A phenylalanine stood out among the many charged and polar side chains of a helical site on 5-carboxymethyl-2-hydroxymuconate isomerase from Acinetobacter, the target of this nanobody (VHH). All structures and binding effects described here were computed, and none is an experimental finding.

Target sequence: MPNLTLEYTGNLDIDTQELLLELHQVLFDSKLFEYKHDIKSRAIQFDEFLIGDGHEKNAFIHLKVCVLTGRTTAQLQKLNEALLQTIKDNQAFIHADMLKEIHLSVEVIEMNREIYRKFAFSKS

Starting nanobody: QLQLVESGGGLVQAGGSMRLSCAASRNDNIIAVGWHRQAPGKQRELVAKILGGLISYADSVKGRFTISRDNTKNTVYLQMNSLKVEDTAVYYCAAWDLAETRYYWGQGTQVTVSS

Predicted structure:
Amino acid sequence: MPNLTLEYTGNLDIDTQELLLELHQVLFDSKLFEYKHDIKSRAIQFDEFLIGDGHEKNAFIHLKVCVLTGRTTAQLQKLNEALLQTIKDNQAFIHADMLKEIHLSVEVIEMNREIYRKFAFSKS
Amino acid sequence: QLQLVESGGGLVQAGGSMRLSCAASRNDNIIAVGWHRQAPGKQRELVAKILGGLISYADSVKGRFTISRDNTKNTVYLQMNSLKVEDTAVYYCAAWDLAETRYYWGQGTQVTVSS
């Protein structure tokens, strides 16, 4: 833990691997997470979506971040600002002048530390 | 507070090279550094950034510009090669402070590329 889910509309041309790497770096640099190898992420493209007035050139990028309990609201607010800024900066490299409105958002979902379980398996 | 001071700008002929420097007053909590530019009548645009060890470039400068960082000198560089007239702009150094959740900006340095 943490687990990231990057949701985005299919009318965006995103290098999702590059963006996920940047988001992993922000999480690690926040010093809220001890190990890089605990950070796992996935990206989901939506081909059916509706945004505002329904214009086909409207788009979104939404990041969900699942973390275990134990961090303060202030710590999570700073993390979310850094994650949002990272998406904004990345979008500037991929933004086509053919898009109308691009909506960016980040949310944090806290999971109960006492219930969560994980295991890693490796074979040599 | 973070202070950023750009240097190295000036006049250069198309096809030439120039190196910009940005001296920072500190480097603690700075997770991203980069260069933006603003041409006359245009919006400020991100040119290049370093986020941790990850480097990114705008498509218009890929292969011509190189960003680098010397942490021992708290300095960020932008090497600009094969300059074009459309590279004419004020170039700004920027740094993202994680602790304060904000960008800090330098004063800018003018780069003018003549044909």

Numbering is sequential along each chain and follows no antibody scheme. In the starting model, that phenylalanine, target F93, lay against binder L46, K49, S56 and A58. In the binder's CDR2, K49 formed a salt bridge and S56 a hydrogen bond with target E22, while L51 and L54 together covered target L21, E22, Q25 and V26. I31 in CDR1 met target D29. In CDR3, W96 rested on target A82 and Q85, L98 on S30, T101 on K78 and E81, and Y103 on Q85 and D89.

## Step 1: G53D

Predicted binding with G53D improved. Like the glycine, the aspartate in CDR2 only grazed target Q25, although binder W96 gained contact with target E81. The local contacts did not explain the gain; replacing a flexible glycine may have steadied the loop. The variant became the running best.

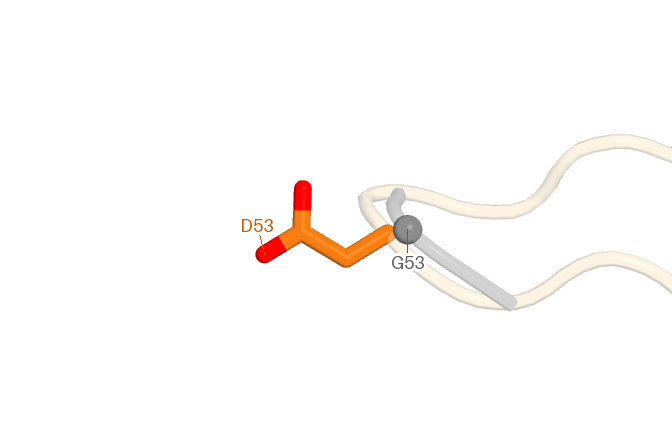
G53D is shown with the old residue in gray and the new in orange; target residues, blue in other close-ups, are too distant to appear. Dashes in these pictures mark polar contacts in a single prediction; the description keeps to bonds found in a majority of the models.

## Step 2: L51I

The modelled affinity of the L51I variant, set against the running best, came out about even. Isoleucine stayed against target E22 and Q25 but lost V26, while binder L98 picked up target K78. A differently branched hydrophobic side chain seemed acceptable here, but L51 was retained.

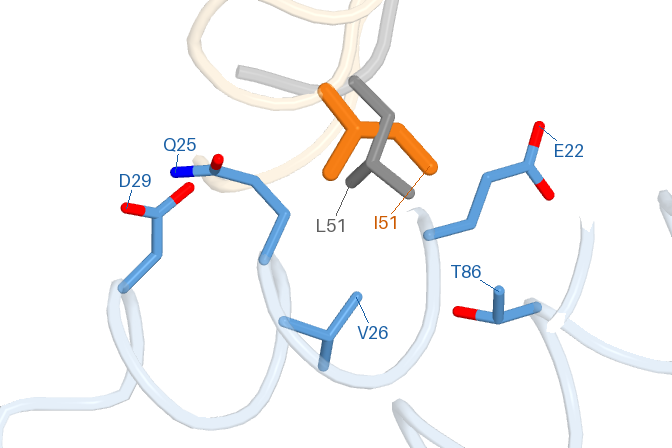
L51I is shown beside target E22, Q25, V26, D29 and T86.

## Step 3: L51Y/S56F

With L51Y/S56F in place, the binder was predicted to fall far behind the running best. Binder L51 had covered target E22, Q25 and V26, and S56 had met target F93, but the variant could not be placed reliably. Either new ring may have crowded CDR2 against the target. Both were dropped.

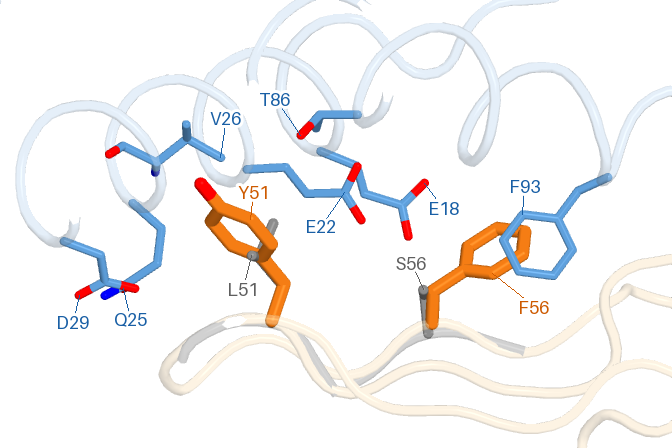
L51Y/S56F is laid onto the earlier pose, near target E22, Q25, V26 and F93.

## Step 4: K49L

Computed binding with K49L worsened sharply. The CDR2 lysine had formed a salt bridge with target E22, and with leucine no dependable binding mode emerged. Losing a positive charge beside an acidic surface was the likely cause, and K49 stayed.

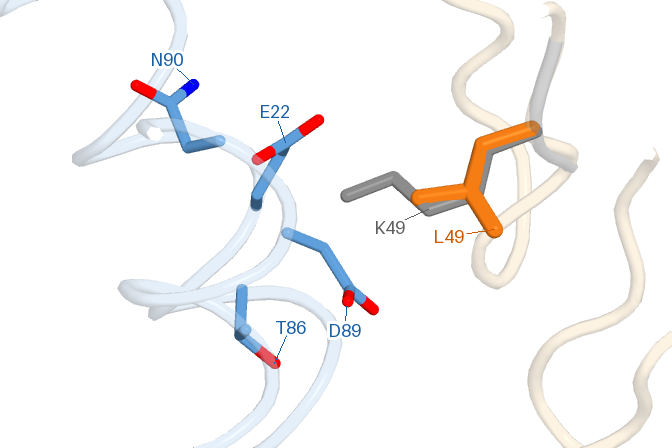
K49L is superimposed on the earlier pose, with target E22, T86, D89 and N90.

## Step 5: L98S

The predicted affinity of the L98S variant came out far behind the running best. Leucine in CDR3 had rested against target S30, whereas serine lost that contact and only brushed target K78. The small polar side chain probably left this patch poorly filled, and it was discarded.

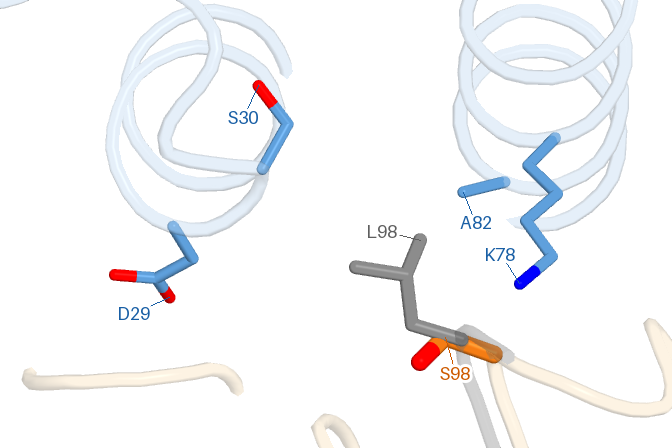
L98S is shown among target D29, S30, K78 and A82.

## Step 6: L98F

With L98F in place, the binder was predicted to outperform the running best. Phenylalanine kept the contact with target S30 and also reached K78, L79 and A82, spanning two helical segments. Together with the serine result, this suggested a space that rewarded hydrophobic bulk. L98F was carried forward with G53D.

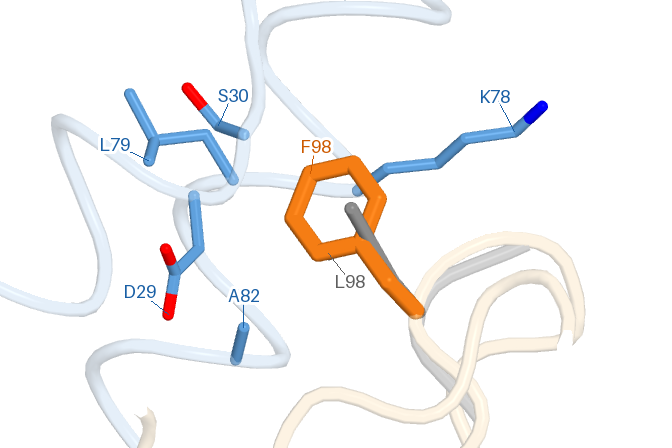
L98F is shown among target D29, S30, K78, L79 and A82.

## Step 7: I31V

Modelled binding with I31V worsened. Isoleucine in CDR1 had leaned on target D29, while valine made only a glancing contact with target V26. Shorter by one carbon, it apparently lacked the reach to hold the original contact, so I31 remained.

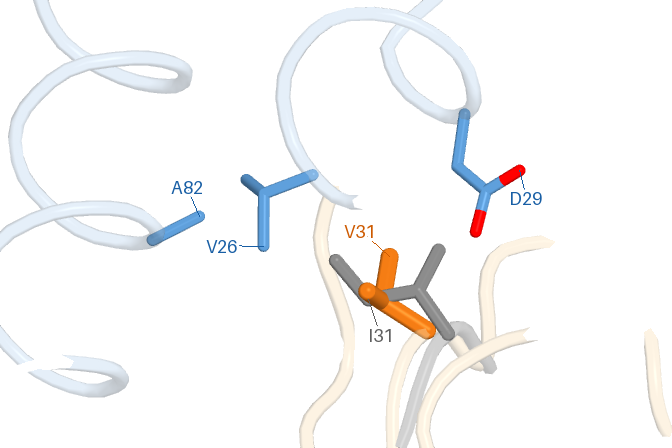
I31V is shown near target V26, D29 and A82.

## Step 8: L54T

The computed affinity of the L54T variant came out far below that of the running best. The CDR2 leucine had lain across target L21 and E22, and the variant had no trustworthy placement. Threonine, shorter and more polar, probably could not cover the target's leucine and the carbon stem of its glutamate. L54 was kept.

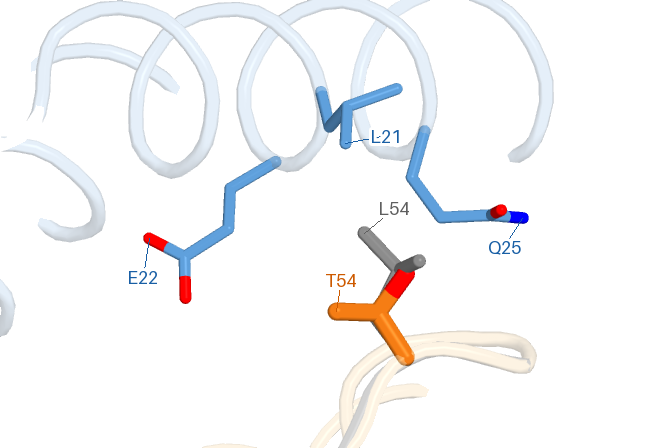
L54T is laid onto the earlier pose, beside target L21, E22 and Q25.

## Step 9: A58R/A99E

With A58R/A99E in place, the binder outperformed the running best in the predictions. In CDR2, R58 preserved alanine's contact with target F93 and added a hydrogen bond to the backbone of target A92. In CDR3, where alanine had scarcely reached target K78, E99 lay against it and formed a salt bridge. Binder K49 also switched its salt bridge from target E22 to D89.

Both longer side chains found polar partners, so neither could be given the credit alone. The pair joined the running best.

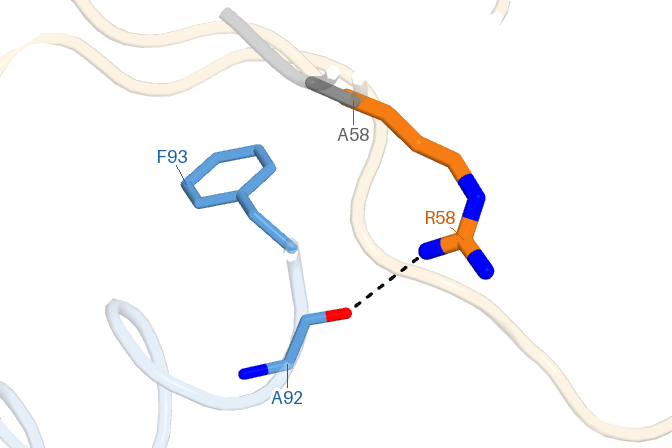
A58R is shown with target A92 and F93.

## Step 10: G52E/D53S

Predicted binding with G52E/D53S worsened greatly. Binder G52 had skimmed target Q25 and D29, and D53 had skimmed Q25; the variant's position on the target was uncertain. Glutamate may have been crowded there or repelled by target D29, though its effect was not separated from the serine's. Neither was kept.

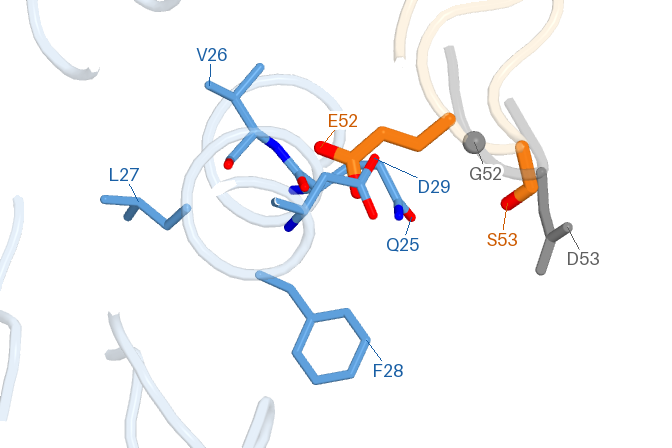
G52E/D53S is superimposed on the earlier pose, along target Q25 through D29.

## Step 11: G52L

The modelled affinity of the G52L variant, set against the running best, came out far behind. Glycine's light contacts with target Q25 and D29 gave way to an unresolved binding mode. Since an uncharged replacement also fared badly, this CDR2 position probably had little room or needed a backbone shape that favors glycine. G52 stayed.

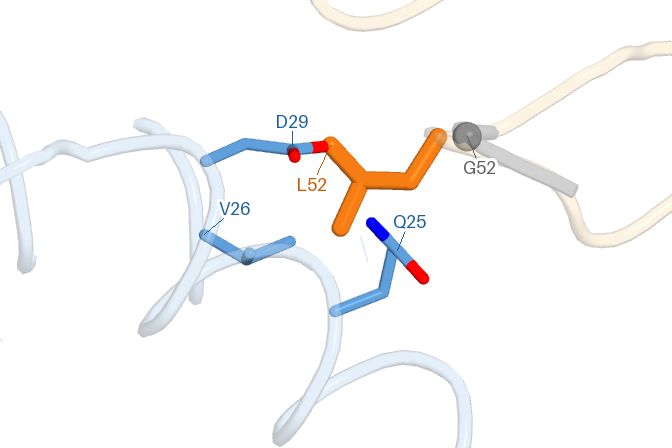
G52L is laid onto the earlier pose, near target Q25, V26 and D29.

## Step 12: W96Y

With W96Y in place, the binder was predicted to roughly match the running best. Tyrosine held tryptophan's contacts with target A82 and Q85 but gave up E81. A smaller aromatic ring appeared sufficient at this CDR3 position, though it offered no advantage, and W96 remained.

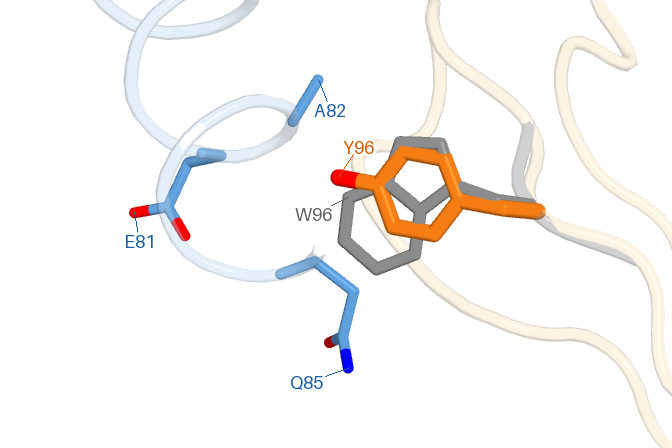
W96Y is shown against target E81, A82 and Q85.

## Step 13: S56Y

Computed binding with S56Y worsened. Serine had sat against target F93; tyrosine instead lay on target Q91 and hydrogen-bonded to it. Binder K49 regained its salt bridge to target E22 but stopped resting on D89, and framework L46 lost target D89 and F93. The bulky ring seemed to disturb more than its new bond repaid, so it was dropped.

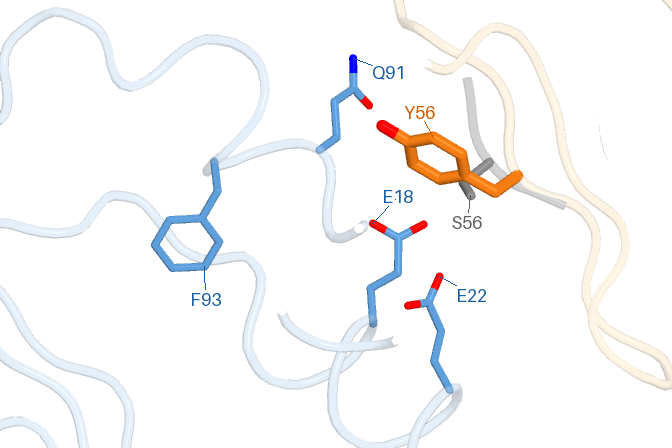
S56Y is shown with target E18, E22, Q91 and F93.

## Step 14: L51N/W96M

The predicted affinity of the L51N/W96M variant fell far short of the running best. Binder L51 had covered target E22, Q25 and V26, and W96 had covered target E81, A82 and Q85. No reliable complex emerged with the substitutions. Added polarity in CDR2, loss of the ring in CDR3, or both could have been responsible, and the pair was discarded.

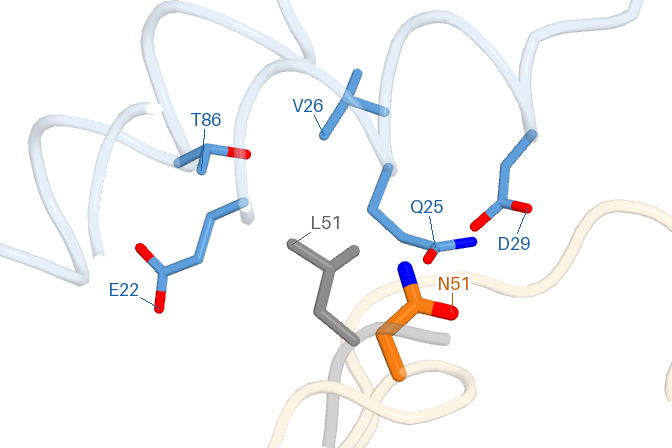
L51N is superimposed on the earlier pose, beside target E22, Q25, V26, D29 and T86.

## Step 15: D53A/Y57I

With D53A/Y57I in place, the binder was about level with the running best in modelled affinity. Before and after, binder position 53 only grazed target Q25, and position 57 only grazed target F93. Alanine's adequacy suggested that the gain in step 1 owed more to replacing glycine than to adding charge. The running best was unchanged.

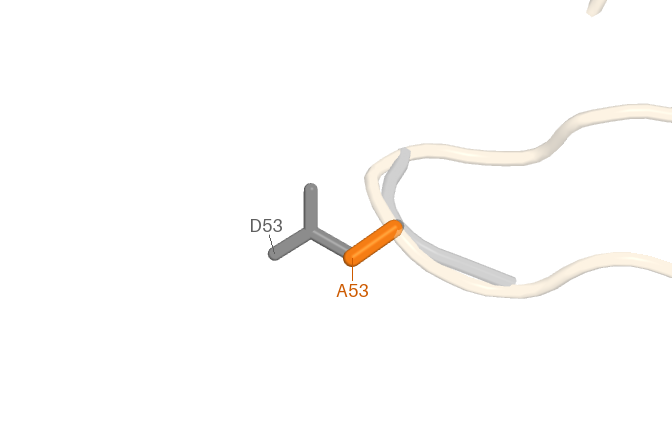
D53A is shown with no target residue near enough to be drawn.

## Step 16: S56L/W96N

Predicted binding with S56L/W96N deteriorated steeply. Binder S56 had met target F93, and W96 had lain along target E81, A82 and Q85, but the variant could not be positioned with any certainty. Leucine may have been too bulky, or asparagine too small and polar to replace a ring. The effects were not separable, and neither substitution was adopted.

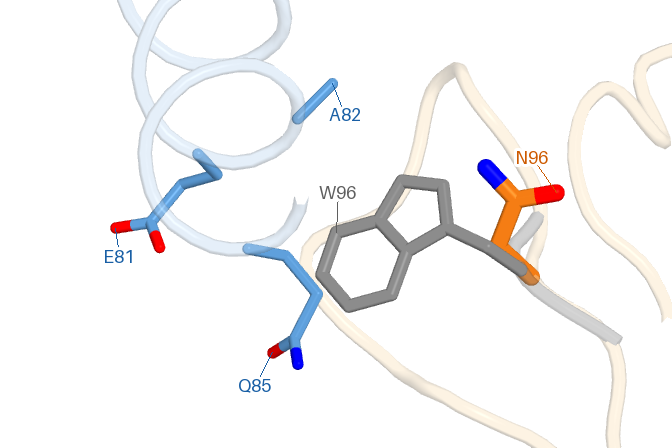
W96N is laid onto the earlier pose, against target E81, A82 and Q85.

## Step 17: Y57I

The computed affinity of the Y57I variant came out about even with the running best. Isoleucine, like tyrosine, made only marginal contact with target F93. In agreement with step 15, this CDR2 side chain appeared to contribute little to the interface. Y57 was left in place.

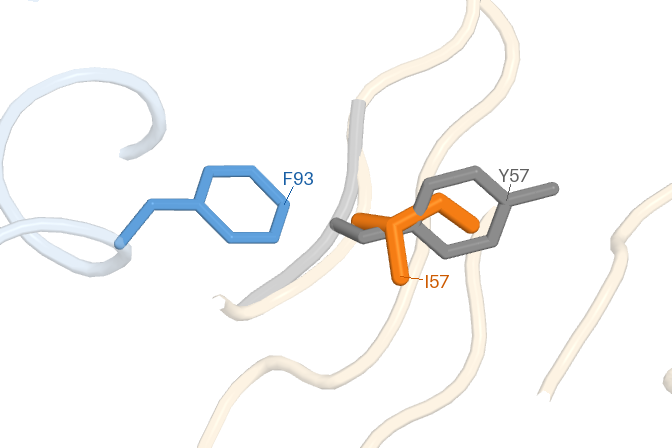
Y57I is shown near target F93.

## Step 18: D53G/F98L

With D53G/F98L in place, the binder was predicted to underperform the running best. Both positions had returned to their starting residues. Position 53 still just brushed target Q25, while L98 kept target S30 but lost K78, L79 and A82. The decline agreed with steps 1 and 6, although each reversal's share was unknown. D53 and F98 stayed.

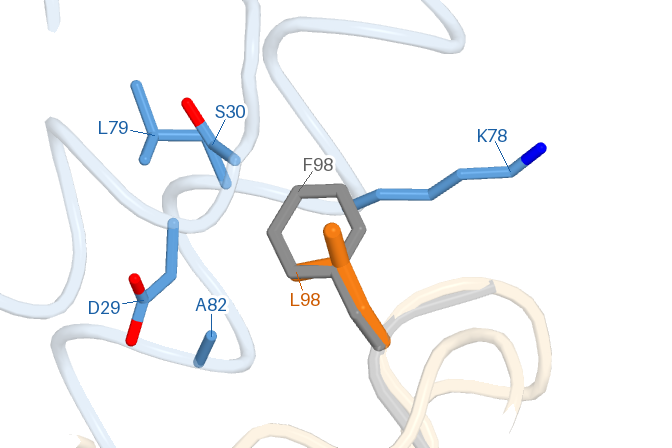
F98L is shown among target D29, S30, K78, L79 and A82.

## Step 19: Y103A

Modelled binding with Y103A worsened. The CDR3 tyrosine had rested on target Q85 and D89 and hydrogen-bonded to D89, whereas alanine made no lasting contact. The cost probably reflected the missing ring, its hydrogen bond, or both. Y103 was retained.

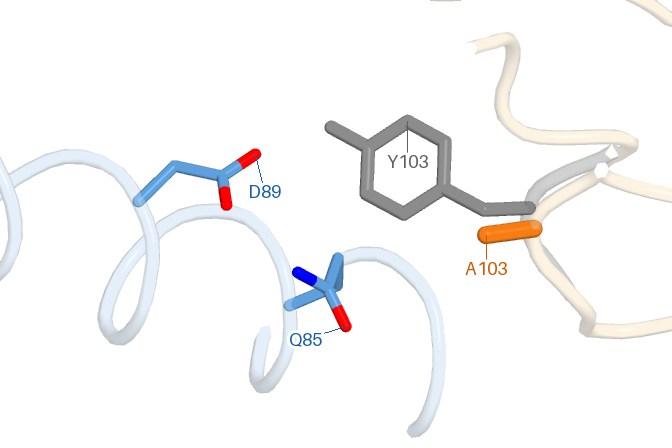
Y103A is shown beside target Q85 and D89.

## The final design

The overall best was G53D/A58R/L98F/A99E, reached in step 9. It was predicted to bind far better than the starting nanobody, and its interface was modelled with confidence.

Final sequence: QLQLVESGGGLVQAGGSMRLSCAASRNDNIIAVGWHRQAPGKQRELVAKILGDLISYRDSVKGRFTISRDNTKNTVYLQMNSLKVEDTAVYYCAAWDFEETRYYWGQGTQVTVSS

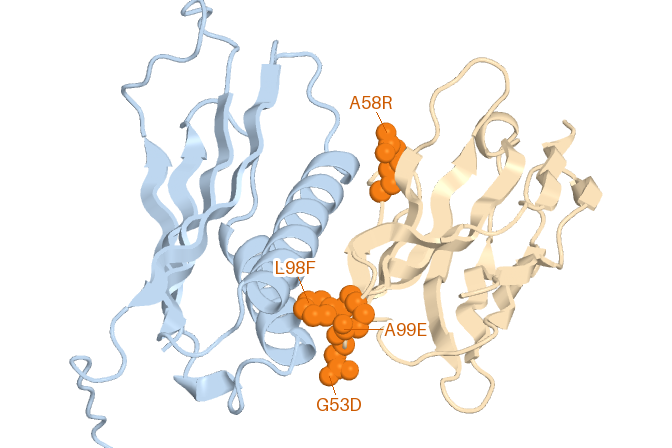
The whole final complex is shown with the target in pale blue, the binder in pale orange and the side chains that differ from the start as orange spheres.

## What this target wanted from a binder

The predictions favored hydrophobic side chains laid across the helices, even where the target's residues were polar. In CDR3, that meant phenylalanine at 98 between target S30 and K78, L79 and A82, tryptophan or tyrosine at 96 over target A82 and Q85, and tyrosine at 103 against target Q85 and D89. Along the target stretch from L21 to D29, they favored isoleucine at binder position 31, leucine or isoleucine at 51, and leucine at 54.

Around these contacts, the models preferred lysine at binder position 49, within reach of target E22 or D89. Binder R58, bonding to the backbone of target A92, and E99, pairing with target K78, were favored together. A small serine at 56 suited the region where binder L46 and R58 met target F93. Position 53 accepted aspartate or alanine, and 57 tyrosine or isoleucine.

The predictions argued against replacing binder G52, removing the charge at 49, adding bulk at 56, shortening 31 or 103, and putting small polar side chains at 54 or 98.